# Mutating a minibinder against the ATP synthase epsilon chain

The target is the epsilon chain of ATP synthase from Bacilli. Nothing here was measured: all structures and outcomes come from a predictive model.

Target sequence: MKLKIVSPMGQFFEGEVEGFVINTKEGQQTVLEEHIDCLSFFDYSEISILDAVASDPIFVALGYLHLVQNEANIMAQFASTDAEQAERIFERLNKRKQTESRRSDDKRIF

Starting design: GIEKVSIEEAKKELQENKDNGGVFEFRLEDGTTLRLLFASESYPKLFIKAIVKDVEKAKSAIRELAESVGDVESITYYYDKNNKTLYAWITFKN

Predicted structure:
């Protein structure tokens, strides 16, 4: 299957893969050949590519996975191969998400 | 298979639905195909993937569409020349 991962900083991956693992708002997904078409958003994910010529994990934030006819396109606001940088970004996003969820769901509270 | 629309028709549909979020697909009269995704929640973003024939025309259309739905803070582009695909990330001020 084809996989492409892009961010404003450029292309982080493009190639044929056996599959990949991603965490989206719908949960952890293992995407293989013949996966059904889907559109899934993510706040934060490590992307693990299931290829024998594996590269380092790719970390993405604030984006989506669009899978159509065995082609997977991932657009993210932030992408990195540096796990420490990714961790700092995800911590900030997790704090913001908690604050906004409280505000959206309960006026006193949230 | 999406029907061709004018940019004015696309602007109207986006304006009517900007607060609900979602996925929109348009085929413009110049043959540019756009997929636009609103992150409707707490972070105001518009994601665009465009199959383009003319990159500069596509950028102009993208800015016009984005400005029709909100105050644009920034637009960042990435062009994949091999696939004639223009990616855009739009952040709104509010």
């Amino acid at each position: 299957m084809k996989l492409k991962i892009v961010s404003p900083m450029g292309q982080f991956f493009e190639g044929e893969v056996e599959g990949f693992v991603i965490n989206t708002k719908e949960g952890q997904q293992t995407v293989l050949e013949e996966h059904i078409d889907c559109l899934s958003f993510f706040d934060y994910s490590e992307i693990s590519i299931l290829d024998a010529v594996a590269s380092d994990p790719i970390f993405v934030a604030l984006g989506y996975l669009h899978l159509v006819q065995n082609e997977a396109n991932i657009m993210a606001q932030f992408a990195s191969t540096d796990a420490e940088q990714a961790e700092r970004i995800f911590e900030r996003l997790n704090k913001r998400k908690q604050t906004e969820s409280r505000r959206s769901d309960d006026k006193r509270i949230f | 298979g999406i029907e061709k629309v004018s940019i004015e028709e696309a602007k109207k549909e986006l304006q009517e639905n900007k607060d609900n979020g979602g996925v929109f697909e348009f085929r413009l009269e110049d043959g540019t195909t756009l997929r636009l995704l609103f992150a409707s929640e707490s972070y105001p973003k518009l994601f665009i993937k465009a199959i383009v024939k003319d990159v500069e025309k596509a950028k102009s259309a993208i800015r016009e569409l984005a400005e029709s739905v909100g105050d644009v803070e920034s637009i960042t582009y990435y062009y994949d020349k091999n696939n004639k695909t223009l990616y855009a990330w739009i952040t709104f001020k509010n």

The 94-residue binder lays its β-sheet against the target's strands. Binder V23, L37 and F47 cover a patch formed by target L39, F41, Y64 and M75, while binder Y78, Y87 and W89 gather around target V6. Binder Y43 reaches from a loop toward target L62 and R96. Polar links include hydrogen bonds from binder R35 to target H66 and from binder K49 to target N73, and a salt bridge from binder D80 to target K4.

Each variant is made from, and compared with, the working design, the best so far. Mutations always refer to the binder.

## F38L/A39M

F38L/A39M is a better predicted binder and becomes the working design. F38, on strand 2, only grazed target F41, and neither L38 nor loop residue M39 holds a steady contact. Binder L37 also leaves target L39, and the hydrogen bond to target N73 disappears, so contacts do not explain the gain.

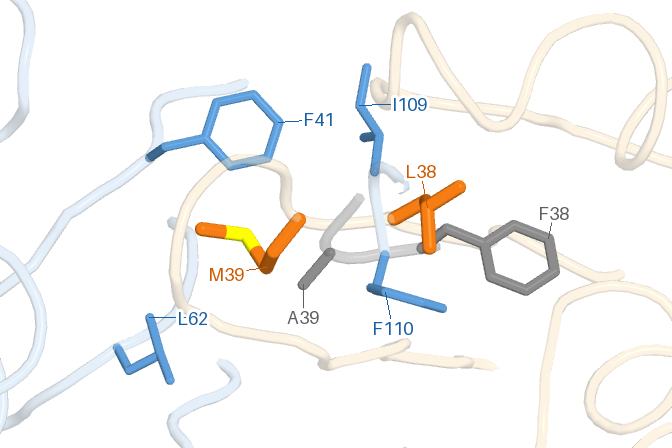
F38L/A39M near target F41 and L62, with old side chains gray, new ones orange and target residues blue. Dashes in these pictures mark polar contacts in a single prediction; the text counts only contacts that most of the models share.

## Y43E

Y43E is expected to reduce affinity. The tyrosine lay against target L62 and L93, whereas glutamate gives up that packing and sits near target E100. Lost nonpolar contact and repulsion between like charges probably both contribute.

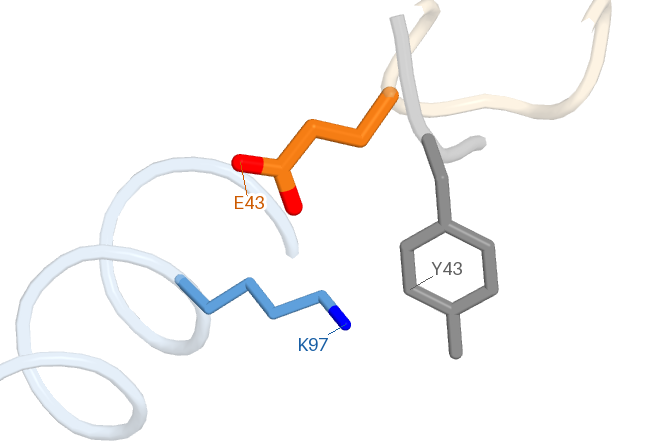
Y43E near target K97, with the old binder laid onto the new pose.

## I48R/Y87F/N94Q

I48R/Y87F/N94Q scores far below the working design, and no reliable complex is predicted. I48, on strand 3, brushed target M75; Y87, on strand 5, rested on target V6 and M75; N94 had no steady partner. Arginine may disturb the sheet, but the three effects cannot be separated.

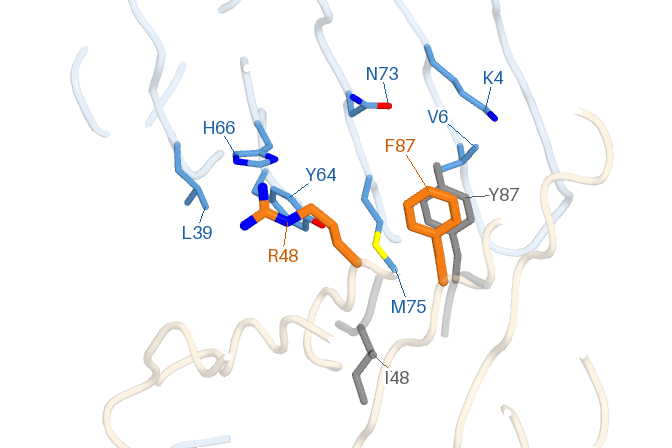
I48R and Y87F near target V6, Y64 and M75, with the variant laid onto the earlier pose.

## V23F/L37G

V23F/L37G is a much poorer predicted binder, with no dependable placement. V23, on strand 1, touched target L39, and L37, on strand 2, covered target F41 and Y64. Glycine would leave those rings exposed and favors strands poorly, making it a plausible cause.

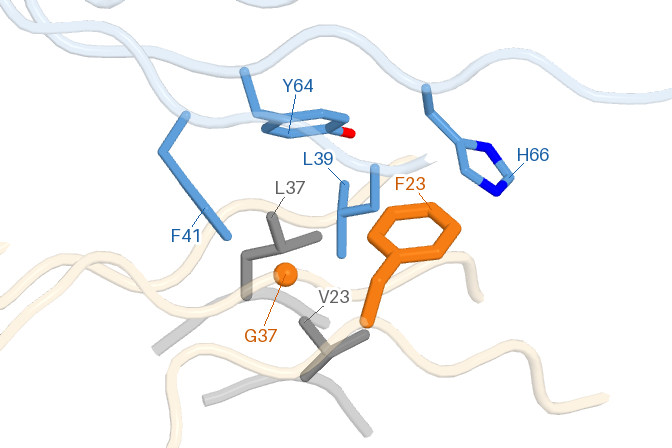
V23F/L37G beside target L39, F41 and Y64.

## M39Y/F47I/A88N

By the score, M39Y/F47I/A88N is greatly inferior, and its pose is uncertain. F47, on strand 3, spanned target L62 to Y64 and M75 to Q77, while M39 and A88 contributed little contact. Branched isoleucine may fit badly, or asparagine may unsettle strand 5.

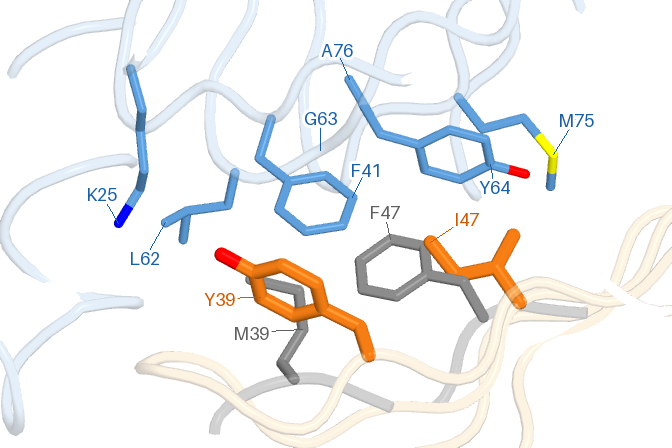
F47I and M39Y near target F41, L62, Y64 and M75.

## K49R/Y87F

K49R/Y87F is predicted to bind more weakly. R49, on strand 3, settles against target N73, which lysine only skimmed, and F87 keeps target V6 and M75 while adding K4. However, binder R35 loses its hydrogen bond to target H66. Extra contacts need not mean a better design.

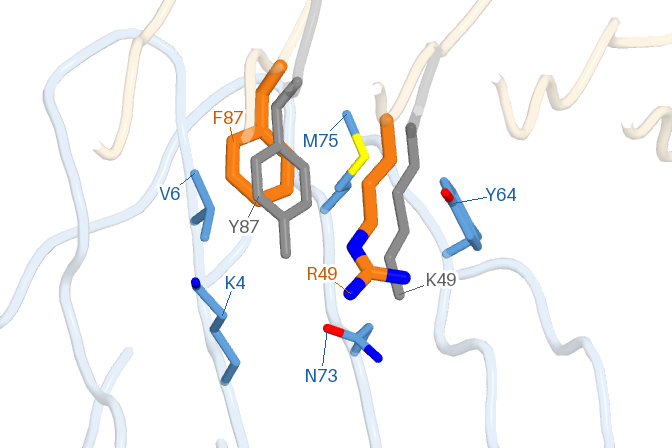
K49R/Y87F near target K4, V6, N73 and M75.

## R35K/Y43A/Y87S

R35K/Y43A/Y87S scores far lower and yields no trustworthy pose. The original side chains met target H66, L62/L93 and V6/M75, respectively. Shortening one and stripping the rings from the others probably weakens several parts of the interface at once.

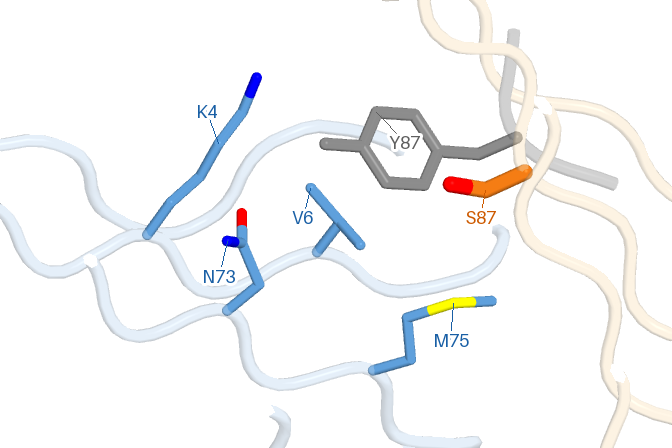
Y87S near target V6 and M75.

## S40L/K49M

S40L/K49M leaves predicted affinity about unchanged and is not kept. Loop position 40 has no steady partner before or after, and M49 drops lysine's faint contact with target Y64 and N73. Nonpolar side chains seem to offer little where they find nothing to cover.

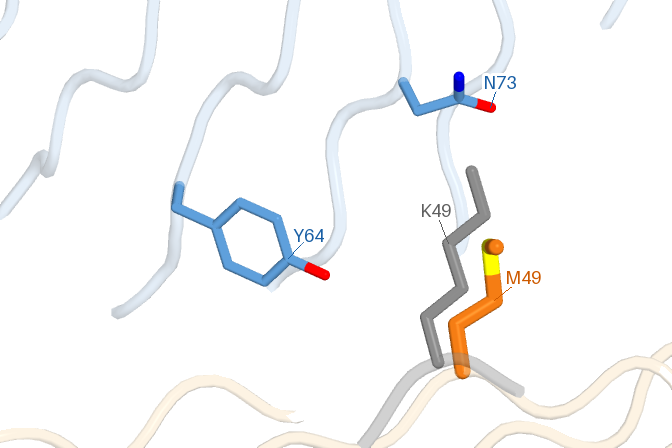
K49M near target Y64 and N73.

## D19E/Y78H

D19E/Y78H is a poorer predicted binder. Position 19, in helix 1, stays clear of the target. On strand 4, Y78 lay across target V6, G10 and Q11, but histidine retains only G10, suggesting that the smaller, more polar ring covers too little.

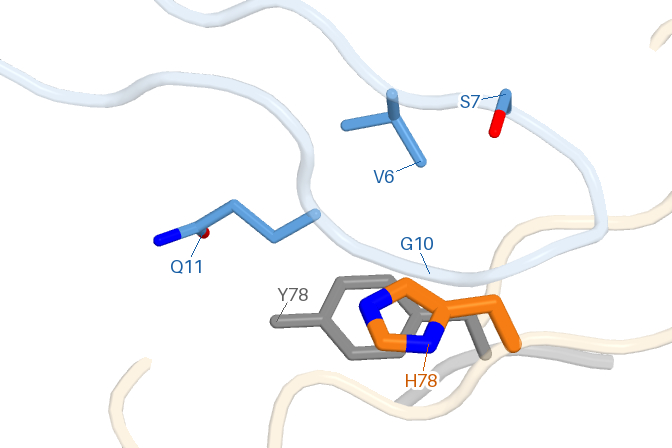
Y78H beside target V6, G10 and Q11.

## F47S/V69G/Y87L

F47S/V69G/Y87L is expected to reduce affinity sharply, and the model cannot place it reliably. F47 and Y87 both lay on target M75, and serine would leave much of that region bare. V69 had no steady contact, though glycine could destabilize helix 2.

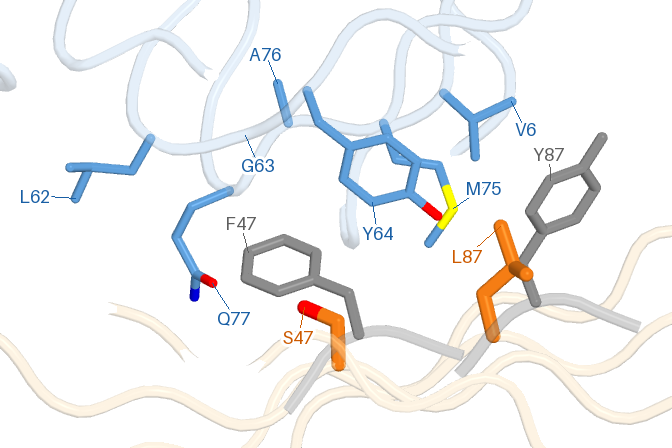
F47S and Y87L near target V6, Y64 and M75.

## V23F/K45L/N94Q

V23F/K45L/N94Q is predicted to bind more tightly, and all three mutations are carried forward. F23 keeps target L39 and adds H66, although binder R35 loses its hydrogen bond there. On strand 3, L45 trades lysine's contact with target Q77 for a nonpolar pairing with L62. Q94 has no steady partner.

Either new hydrophobic contact could account for the gain. The tolerance of F23 also points to glycine as the likelier problem in V23F/L37G.

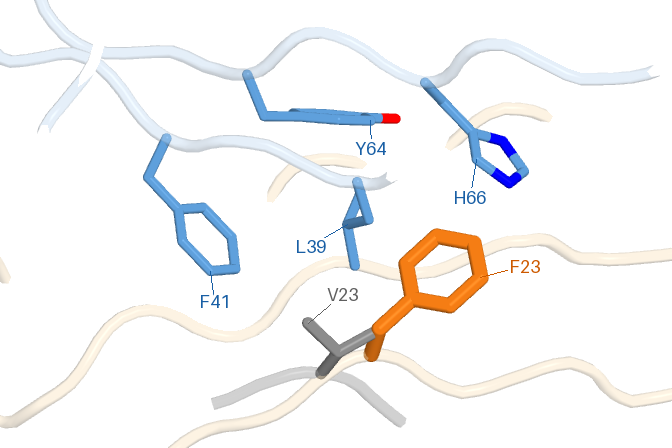
V23F beside target L39, F41, Y64 and H66.

## L37K/Y43P/D80F

L37K/Y43P/D80F falls far below the new working design in score, without a credible pose. Lysine puts a charge where leucine covered target F41 and Y64, proline removes the ring that met target L62 and R96, and phenylalanine cannot form strand 4's salt bridge to target K4. Any of these could be costly.

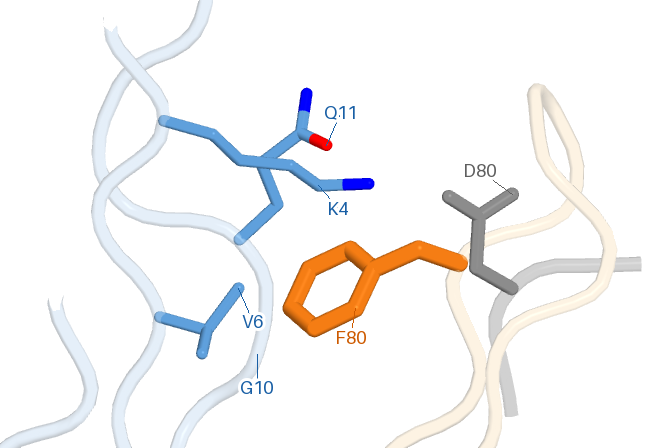
D80F near target K4, with the variant laid onto the earlier pose.

## F23M/L37N

F23M/L37N is inferior by the score. M23 holds target L39 but releases H66. N37 still touches target F41 and Y64, yet a polar amide probably suits those rings less well than leucine does.

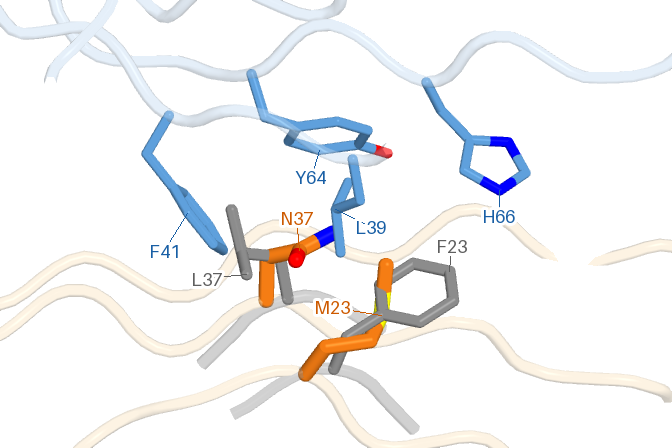
F23M/L37N beside target L39, F41, Y64 and H66.

## Y78P

Y78P is predicted to bind far more weakly, with no settled pose. Proline removes the ring covering target V6, G10 and Q11. It also lacks a backbone NH, so it may disrupt strand 4 itself.

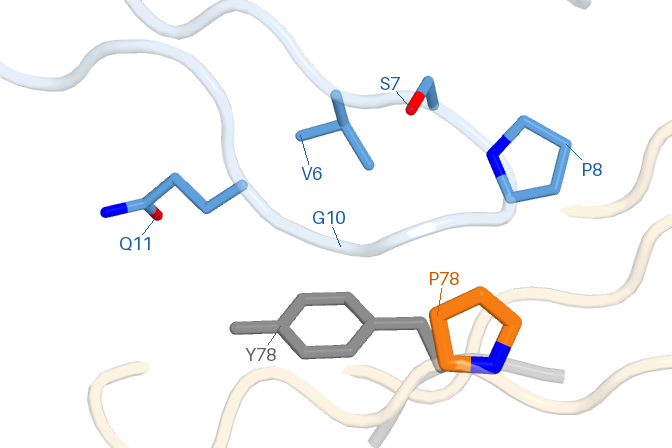
Y78P beside target V6, G10 and Q11.

## L45P/Y87F

L45P/Y87F is a far poorer predicted binder, and its placement is unreliable. L45 met target L62, and Y87 met target V6 and M75. Since F87 preserved its contacts in K49R/Y87F, proline in strand 3 is the stronger suspect.

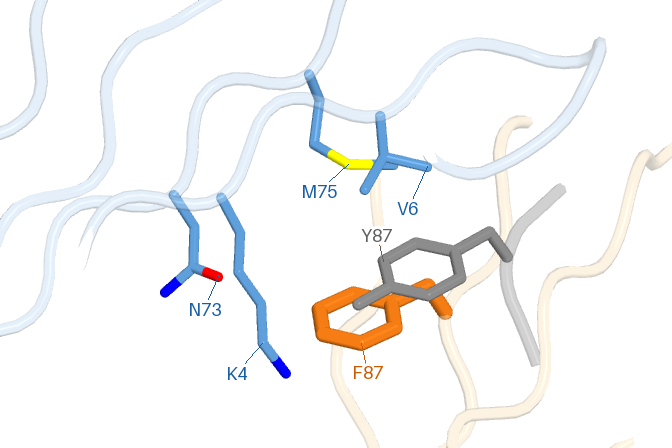
Y87F near target V6 and M75.

## F47R/Y78F

F47R/Y78F scores far below the working design. F78 retains all of tyrosine's partners, whereas R47 keeps target M75 but loses G63, Y64 and A76. A charge in this largely nonpolar region is the likelier cause, though it is not tested alone.

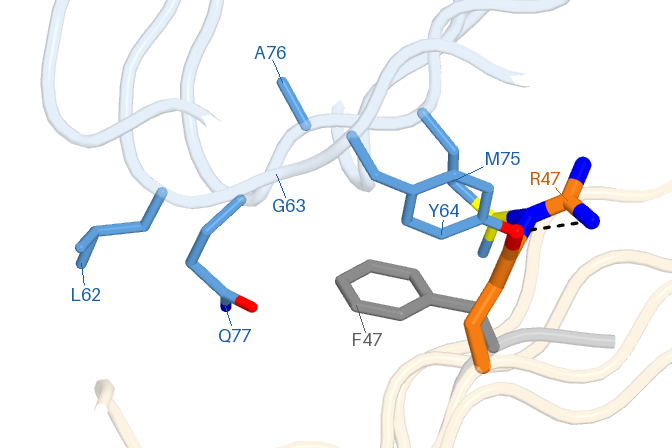
F47R near target L62, Y64 and M75.

## F23Y

F23Y makes essentially no difference to predicted binding and is set aside. Tyrosine touches target L39 and H66 just as phenylalanine does, and binder M39 gains target F41. The added hydroxyl appears tolerated but unhelpful.

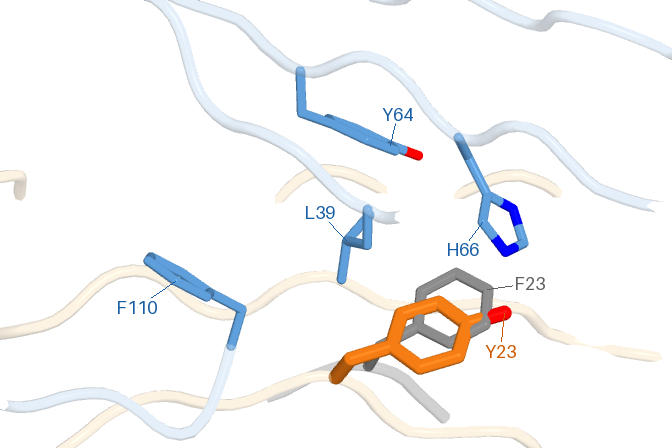
F23Y beside target L39, Y64 and H66.

## F47L

F47L is expected to enhance affinity greatly, and it is kept. Leucine touches only target M75, giving up G63, Y64 and A76. Elsewhere, binder F23 gains target F41 and Y64, and binder M39 reaches target L62. The smaller side chain may let its neighbors settle closer.

Arginine here also retained only M75, which suggests that side-chain chemistry matters more than the lost contacts.

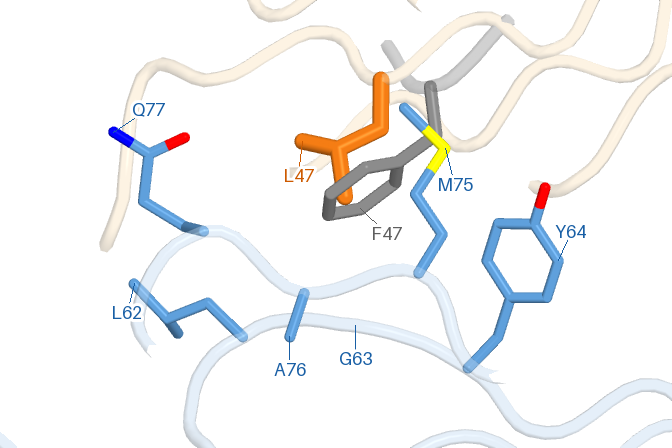
F47L near target L62, Y64 and M75.

## The final design

The best design carries V23F/F38L/A39M/K45L/F47L/N94Q. It scores far above the starting design, and its interface is predicted with confidence.

Final sequence: GIEKVSIEEAKKELQENKDNGGFFEFRLEDGTTLRLLLMSESYPLLLIKAIVKDVEKAKSAIRELAESVGDVESITYYYDKNNKTLYAWITFKQ

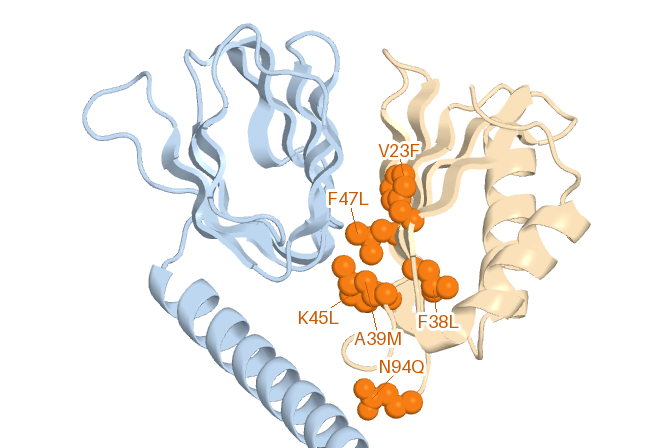
The final complex, with the target pale blue, the binder pale orange and mutated side chains as orange spheres.

## What this target wants

The predictions favor a largely hydrophobic sheet face. Binder F23 and L37 cover target L39, F41 and Y64, with tyrosine equally acceptable at 23. Binder M39, Y43 and L45 surround target L62, and Y43 also reaches target L93 and R96. At binder position 47, over target M75, leucine is clearly preferred to phenylalanine.

Around target V6, the favored designs keep aromatic binder residues Y78, Y87 and W89. W89 also hydrogen-bonds to the backbone of target A76, and binder D80 pairs with target K4, although neither interaction is tested in isolation.

The predictions argue against an acid at binder position 43, near target E100, and against proline at 78. Combined mutations suggest, less firmly, avoiding proline or glycine elsewhere in the strands, polar or charged side chains at 37 and 47, and a smaller, more polar ring at 78.